# Mutating a minibinder against a bacterial pyridoxamine 5'-phosphate oxidase family protein

The target is a bacterial pyridoxamine 5'-phosphate oxidase family protein.

Target sequence: MKLEEVLKPGGRGVIATASKGGEVNTAVYAVPHVVDEGTVAWGMTDGRTWDNVRQNPHAAYVYFAAGEGFRGARLTLSLLRTEDSGEMLAKIRQRTAKVSPGNPEAVRHVAYFKVVETRPLV

Starting binder sequence: MSEEARKLISVLKGINPSLAQEVLDEFLKLDGDPTPKQQLKVLEKVLYRRGSDDENVFNFTFYAFEQAKLQ

Folding the sequences together gives this model.
Amino acid sequence: MKLEEVLKPGGRGVIATASKGGEVNTAVYAVPHVVDEGTVAWGMTDGRTWDNVRQNPHAAYVYFAAGEGFRGARLTLSLLRTEDSGEMLAKIRQRTAKVSPGNPEAVRHVAYFKVVETRPLV
Amino acid sequence: MSEEARKLISVLKGINPSLAQEVLDEFLKLDGDPTPKQQLKVLEKVLYRRGSDDENVFNFTFYAFEQAKLQ
């Protein structure tokens, strides 16, 4: 399964994260940037998702691709690193600004995840 | 209303009809067609008024505008 072929914009995604103590949170998240075959990255605002990934590297992402056929992916993720500046943040902010008229500087962080496992929705 | 604003309302109706109506009511209070920035400010205001936090407001507004562009 090639991530770039499945993780196209226009669908619906949910990221699941947890605190150090295991309190689970879910948030609606658009497709990540596919960095390479085993790495994805998201821009993040401040909030529960960001607070959780700093405490607990384990995450999961389910994506339902647009269109028919119940296409998508389930990703098992582990946090690799974060950044608060740099080229990836700038790229993500530029992409955000092309979609939304809002302030792309609300995206304050980049979180990189190893894709531990990729599974289809069915 | 502009096509952009109509598409946004259409997306919102498919997600949450009461949210769509509340946003539409705010659009109708504006003089003239809402610009994209006005559309966003209205949607943010309504979401905050309904108890959303910053992360959800950012993520949902991004999603809503993304979906509107695909129509």

All structures and outcomes here are computed predictions, untested by experiment.

## 1. K37G/F58L/F65V

What happens when three binder side chains shrink? F58 rests against target T45, T96, A106 and V107, while F65 meets target P101 and K37 grazes it.

The candidate is a far poorer predicted binder than the starting sequence, which remains the working design. No reliable binding pose emerges. Losing two aromatic rings may remove important packing.

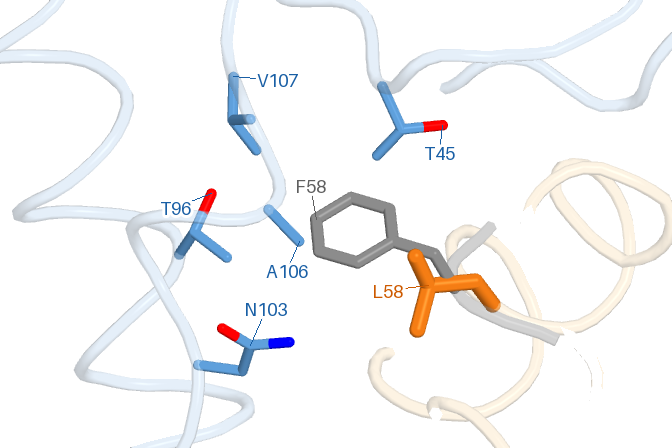
F58L beside target T45, T96, A106 and V107, with the old side chain gray, the new one orange and target residues blue. These views use one predicted model apiece and draw its polar contacts as dashes; only those that persist from model to model count as bonds in the text.

## 2. F65K/E66F/K69V

Can charged and nonpolar residues be rearranged along binder helix 4? F65 touches target P101, and E66 and K69 lie against target V99.

The result is a much poorer predicted binder with no dependable placement. Lysine may suit the nonpolar proline badly, though any of the mutations could contribute.

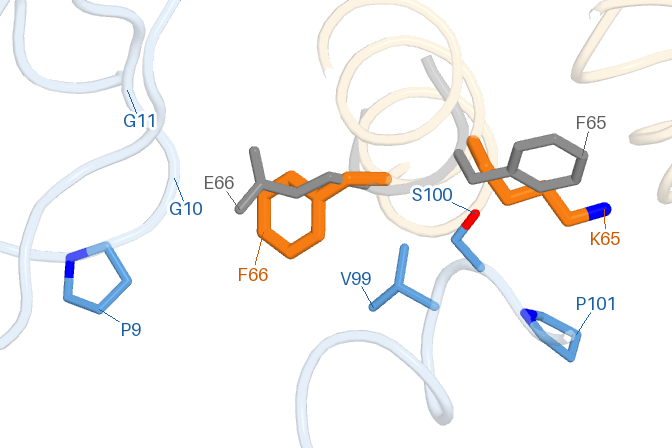
E66F and F65K near target G10, V99, S100 and P101.

## 3. E55Q/N59S/E66N

Are the binder's polar residues interchangeable? E55 hydrogen-bonds to target Y29, T49 and the R48 backbone. N59 bonds to the target's V28 backbone and touches Y29, while E66 meets target V99.

These swaps give a far poorer predicted binder whose position is uncertain. Glutamine keeps glutamate's shape but loses its charge and one acceptor oxygen, which may disrupt the bonding.

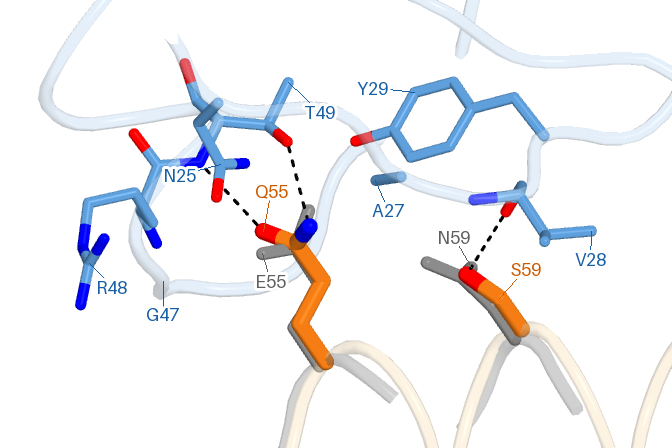
E55Q and N59S with target V28, Y29, R48 and T49.

## 4. P36F/F58Q/F65I

What if binder position 58 turns polar while P36 and F65, both touching target P101, stay nonpolar? F58 occupies the target patch around T45 and V107.

This candidate is a much poorer predicted binder and cannot be placed with confidence. Glutamine probably substitutes badly for a ring among the target's methyl groups.

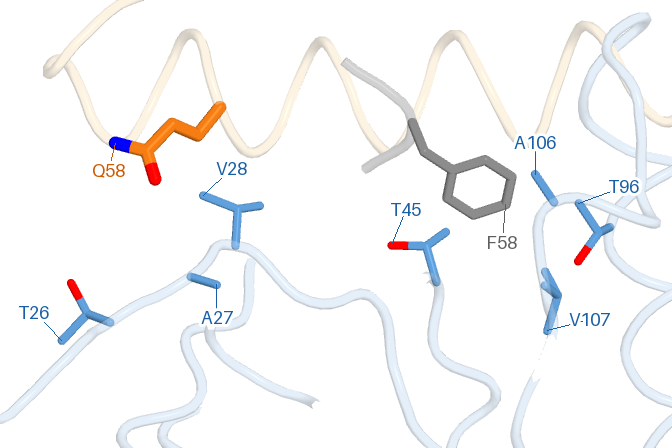
F58Q overlaid on the working design's pose, near target T45, T96, A106 and V107.

## 5. L40A/F62Y/L70M

What comes of adding a hydroxyl and replacing two leucines? Binder F62 contacts target A30, T96 and V99. L40 meets target P101 and G102, and L70 brushes target G10.

A better predicted binder results and becomes the working design. Y62 keeps the ring's partners and adds target S100, M70 settles against G10, and A40 retains only P101. Binder F65 also gains S100 and E66 bonds to the G10 backbone, while F58 loses A106. Fuller coverage of two target loops may explain the gain, but no mutation can be credited alone.

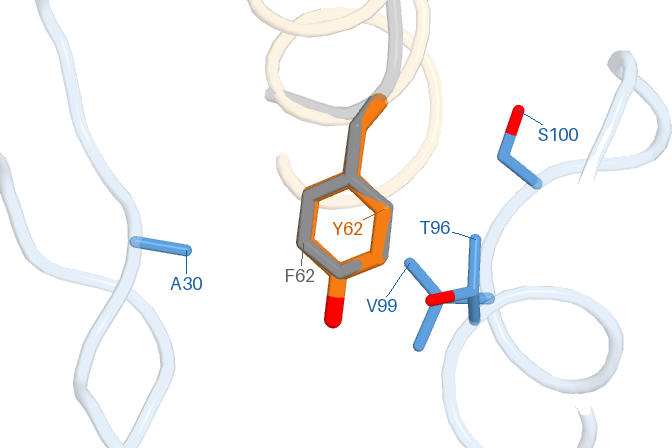
F62Y with target A30, T96, V99 and S100.

## 6. P36M/E55Y/F65V

Can tyrosine take over binder E55's hydrogen bonds to target Y29 and T49? Also mutated are P36, against target P101, and F65, against target S100 and P101.

The candidate is a far poorer predicted binder, without a trustworthy pose. A bulky neutral ring probably cannot reproduce the carboxylate's bonding.

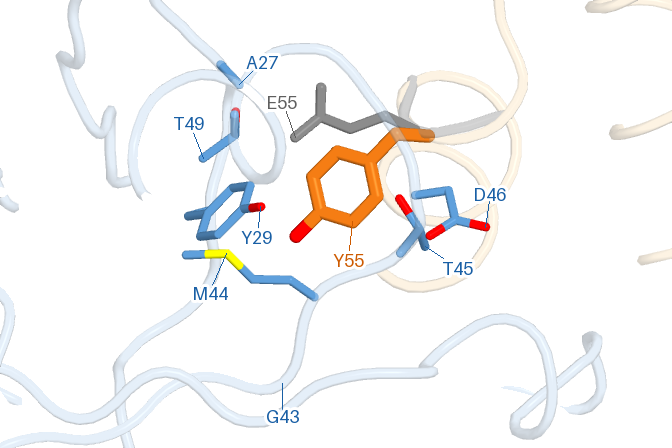
E55Y overlaid on the working design's pose, near target Y29, T45 and T49.

## 7. F65V/K69I

How do branched nonpolar residues fare late in helix 4? Binder F65 covers target S100 and P101, while K69 touches target V99 and bonds to the K98 backbone.

They make a poorer predicted binder. V65 only skims V99, and I69 keeps V99 but loses the bond. Binder K37 replaces A40 against P101, and E66 loses its G10 bond. The shorter side chains seem to hold the loop less well.

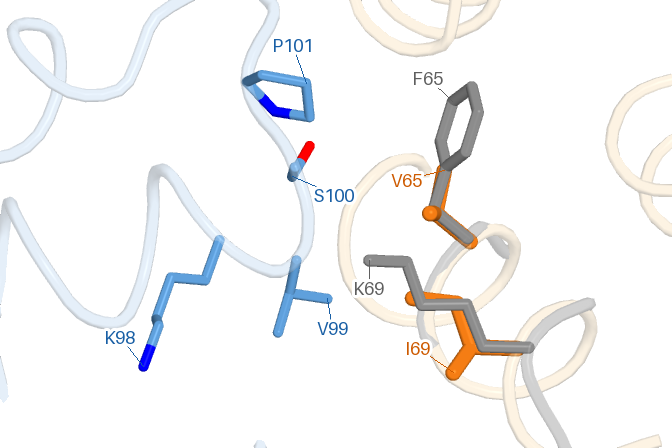
F65V and K69I along target K98, V99, S100 and P101.

## 8. N59W/Y62F

What if binder position 59 grows and position 62 sheds its hydroxyl? N59 bonds to the target's V28 backbone and touches Y29. Y62 contacts target A30, T96, V99 and S100.

This is a comparable predicted binder, so the working design stays. W59 lies against target Y29, A30 and W42 without the V28 bond, and F62 gives up S100. Binder E55 adds packing against Y29, and K69 bonds to the V99 backbone. Gains and losses may cancel.

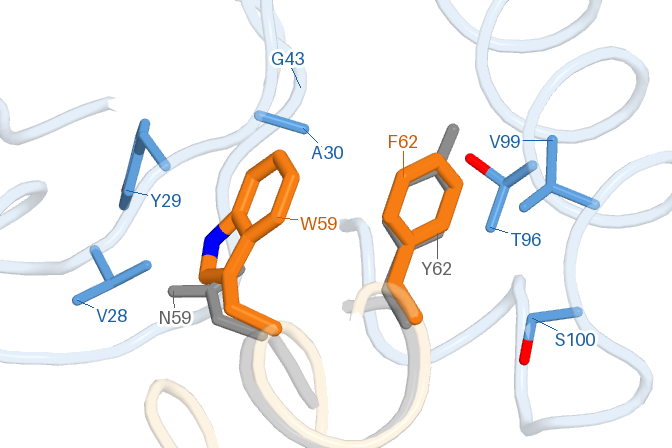
Y62F and N59W among target V28, Y29, A30, V99 and S100.

## 9. E55Y/F58I/K69Q

How does tyrosine at 55 behave with different companions? Binder E55 bonds to target Y29 and T49, F58 meets target T45, T96 and V107, and K69 holds target K98 and V99.

The combination is a much poorer predicted binder with no credible docking arrangement. Disturbing a polar anchor and its neighboring ring together is a plausible cause.

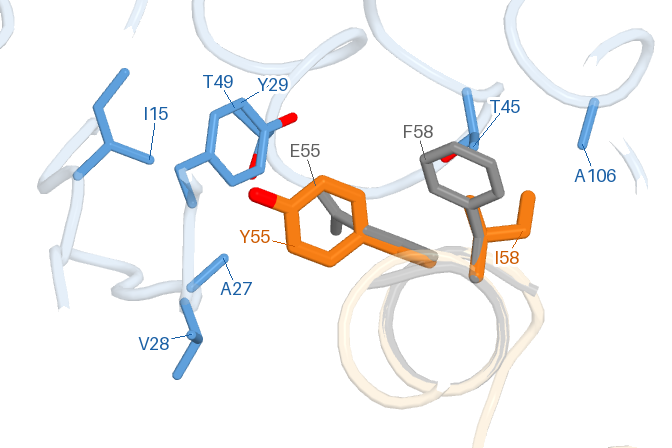
E55Y and F58I overlaid on the working design's pose, near target Y29, T45, T49 and A106.

## 10. P36W/E55V

What do tryptophan and valine offer here? Binder P36 touches target P101, and E55 bonds to target Y29 and T49.

They yield a far poorer predicted binder, and its pose is unresolved. Valine's side chain cannot hydrogen-bond, which again implicates position 55, although the large tryptophan could also interfere.

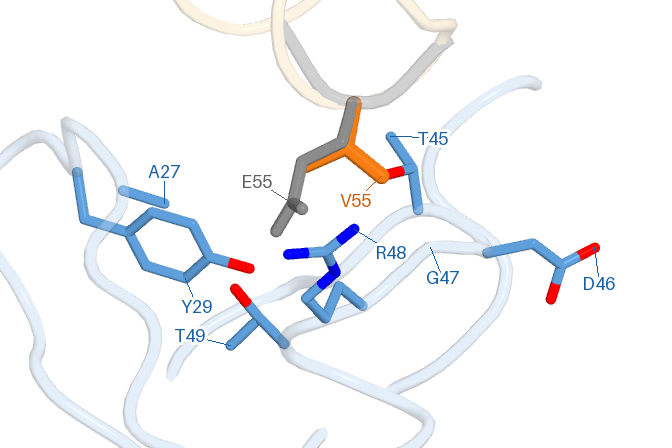
E55V overlaid on the working design's pose, near target Y29, R48 and T49.

## 11. E4S/S52V/V57A

Do mutations outside the interface matter? Binder E4 in helix 1, S52 in a loop and V57 in helix 4 make no lasting contact with the target.

The candidate is a better predicted binder and becomes the working design. The new residues also stay off the target. Binder N56 now touches target V28 and bonds to its backbone, F58 regains A106, and A40 loses P101. Helix 4 may sit a little differently, but the cause is not isolated.

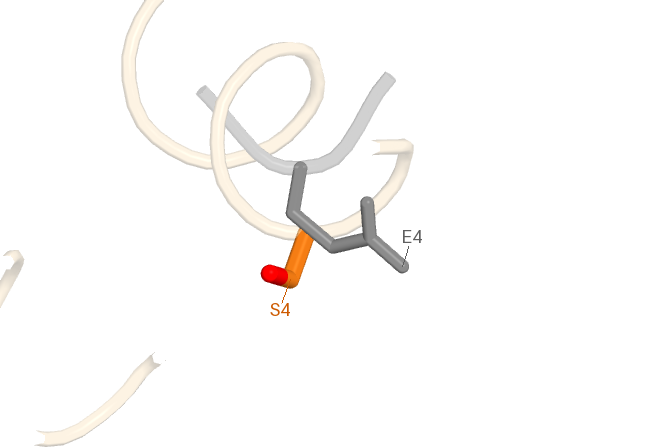
E4S, with no target residue close enough to draw.

## 12. F58Q/T61Y/K69F

Can aromatic bulk move farther along helix 4? Binder F58 contacts target T45, A106 and V107, T61 grazes target S100, and K69 engages target K98 and V99.

Moving it gives a far poorer predicted binder that lacks a reliable pose. The added rings apparently cannot make up for the one removed at 58.

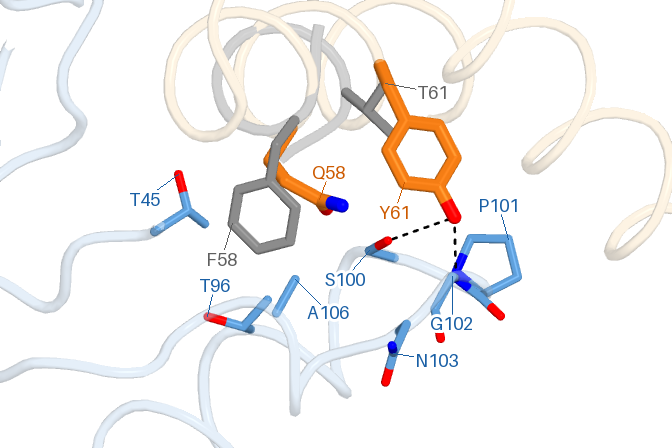
F58Q and T61Y near target T45, S100, P101 and A106.

## 13. N16D/Y48R

What follows from adding two charges? Neither binder N16, in a loop, nor binder Y48, in helix 3, consistently touches the target.

The pair makes a better predicted binder and is carried into the working design. Neither new residue engages the target, and the contacts do not explain the gain.

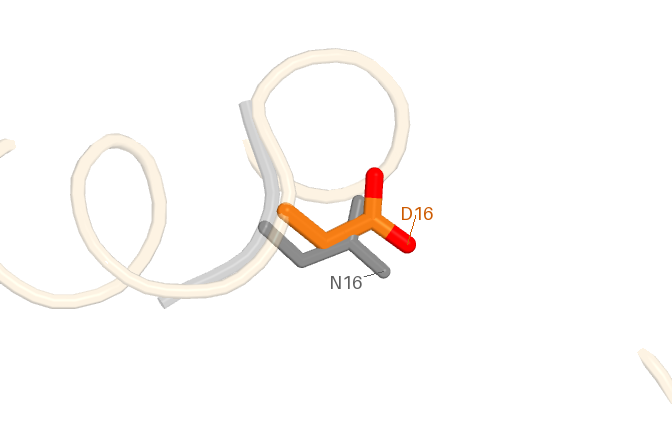
N16D, with no target residue within drawing range.

## 14. N56T/Y62K/Y63F

How does the binder respond to replacing two tyrosines and an asparagine? N56 bonds to the target's V28 backbone, Y62 spans target A30, T96, V99 and S100, and Y63 lies against and bonds to target R12.

It becomes a poorer predicted binder. T56 disengages, K62 keeps only S100, and F63 touches R12 without bonding. Binder K37 and K41 leave target G102 and N59 loses its V28 packing, while P36 and A40 gain P101 and E66 gains V99. The lost ring and hydrogen bonds probably outweigh these additions.

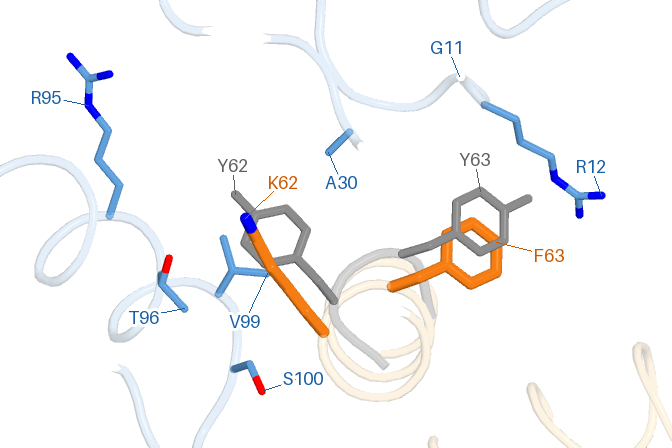
Y62K and Y63F with target R12, A30, T96, V99 and S100.

## 15. Y62L/M70Q

Can leucine and glutamine fill these positions? Binder Y62 reaches from target A30 to T96, V99 and S100, and M70 rests on target G10.

The outcome is a poorer predicted binder. L62 reaches only V99, and Q70 makes no stable contact. Binder P36 gains P101 and E66 gains V99, but K37 loses its bond to G102. Leucine seems too small for this patch, though losing methionine may matter too.

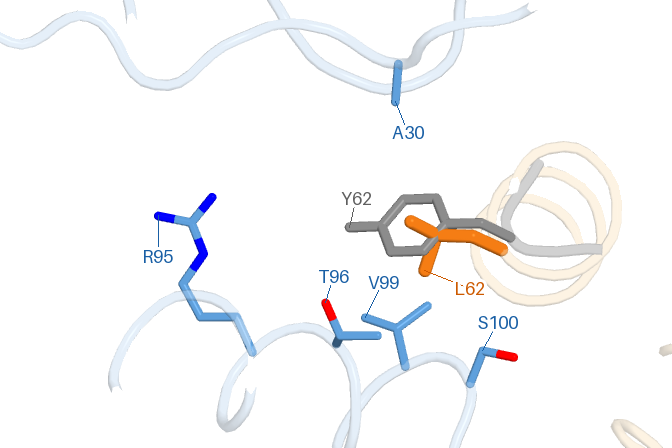
Y62L beside target A30, T96, V99 and S100.

## 16. E55K/Y62D

What if one charge is reversed and another added? Binder E55 bonds to target Y29, T49 and the R48 and T49 backbones, while Y62 covers the target patch around A30 and V99.

This is a far poorer predicted binder with no convincing placement. Lysine's charged amine cannot accept hydrogen bonds, and aspartate likely suits the largely nonpolar patch badly.

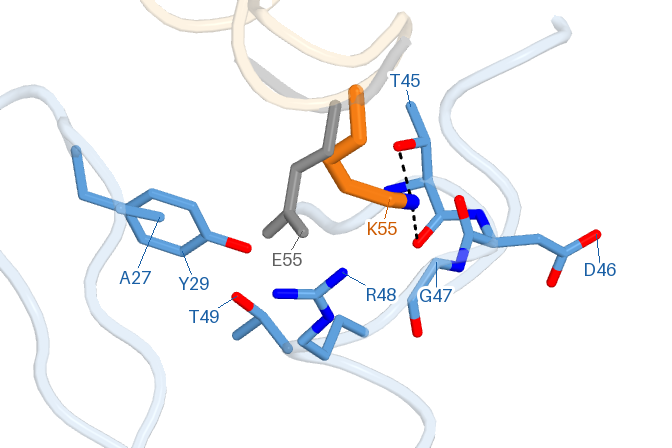
E55K near target Y29, R48 and T49.

## 17. E55L/N59Y/Y62V

Could packing stand in for hydrogen bonds? Binder E55 bonds to target Y29, R48 and T49, N59 engages target V28 and Y29, and Y62 covers target A30, T96, V99 and S100.

The candidate is a much poorer predicted binder, its position uncertain. Leucine presumably leaves E55's partners unsatisfied, and valine offers less surface than tyrosine.

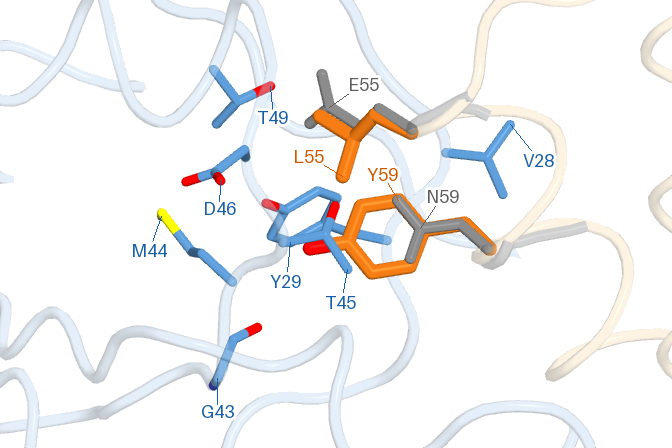
E55L and N59Y overlaid on the working design's pose, near target V28, Y29 and T49.

## What the predictions favor

Candidate 13 is the best overall and a far better predicted binder than the start. It combines L40A/F62Y/L70M, E4S/S52V/V57A and N16D/Y48R.

Final binder sequence: MSESARKLISVLKGIDPSLAQEVLDEFLKLDGDPTPKQQAKVLEKVLRRRGVDDENAFNFTYYAFEQAKMQ

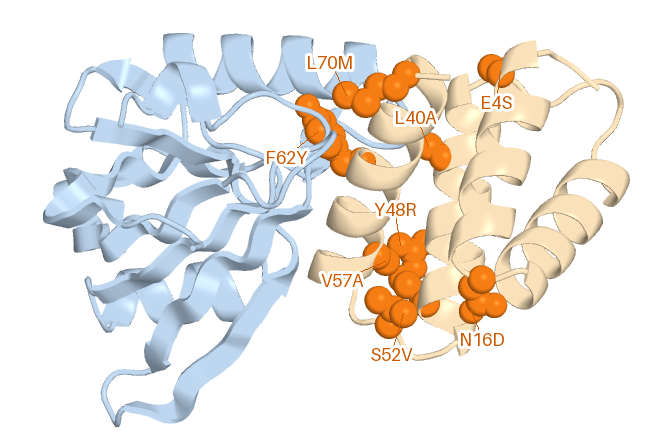
The whole final complex, with the target pale blue, the binder pale orange and side chains that differ from the start as orange spheres.

Binder helix 4 carries most of the confidently modelled interface. The predictions favor glutamate at 55, bonding to target Y29, R48 and T49, and phenylalanine at 58, against target T45, A106 and V107. Every candidate replacing either is a far poorer predicted binder, although each also carries other mutations.

They also favor aromatic rings at binder positions 62 and 65, covering target A30, T96 and V99 through P101. Supporting hydrogen bonds run from binder N56 and N59 to target V28, Y63 to R12, E66 and Q67 to G10, K69 to K98, and K37 to G102. Methionine at 70 adds packing against target G10, and position 59 tolerates tryptophan, at least alongside Y62F.

The predictions argue against removing the carboxylate at 55 or trading the rings at 58, 62 and 65 for smaller or charged side chains. With those features kept, positions at the rim and outside the interface are worth varying.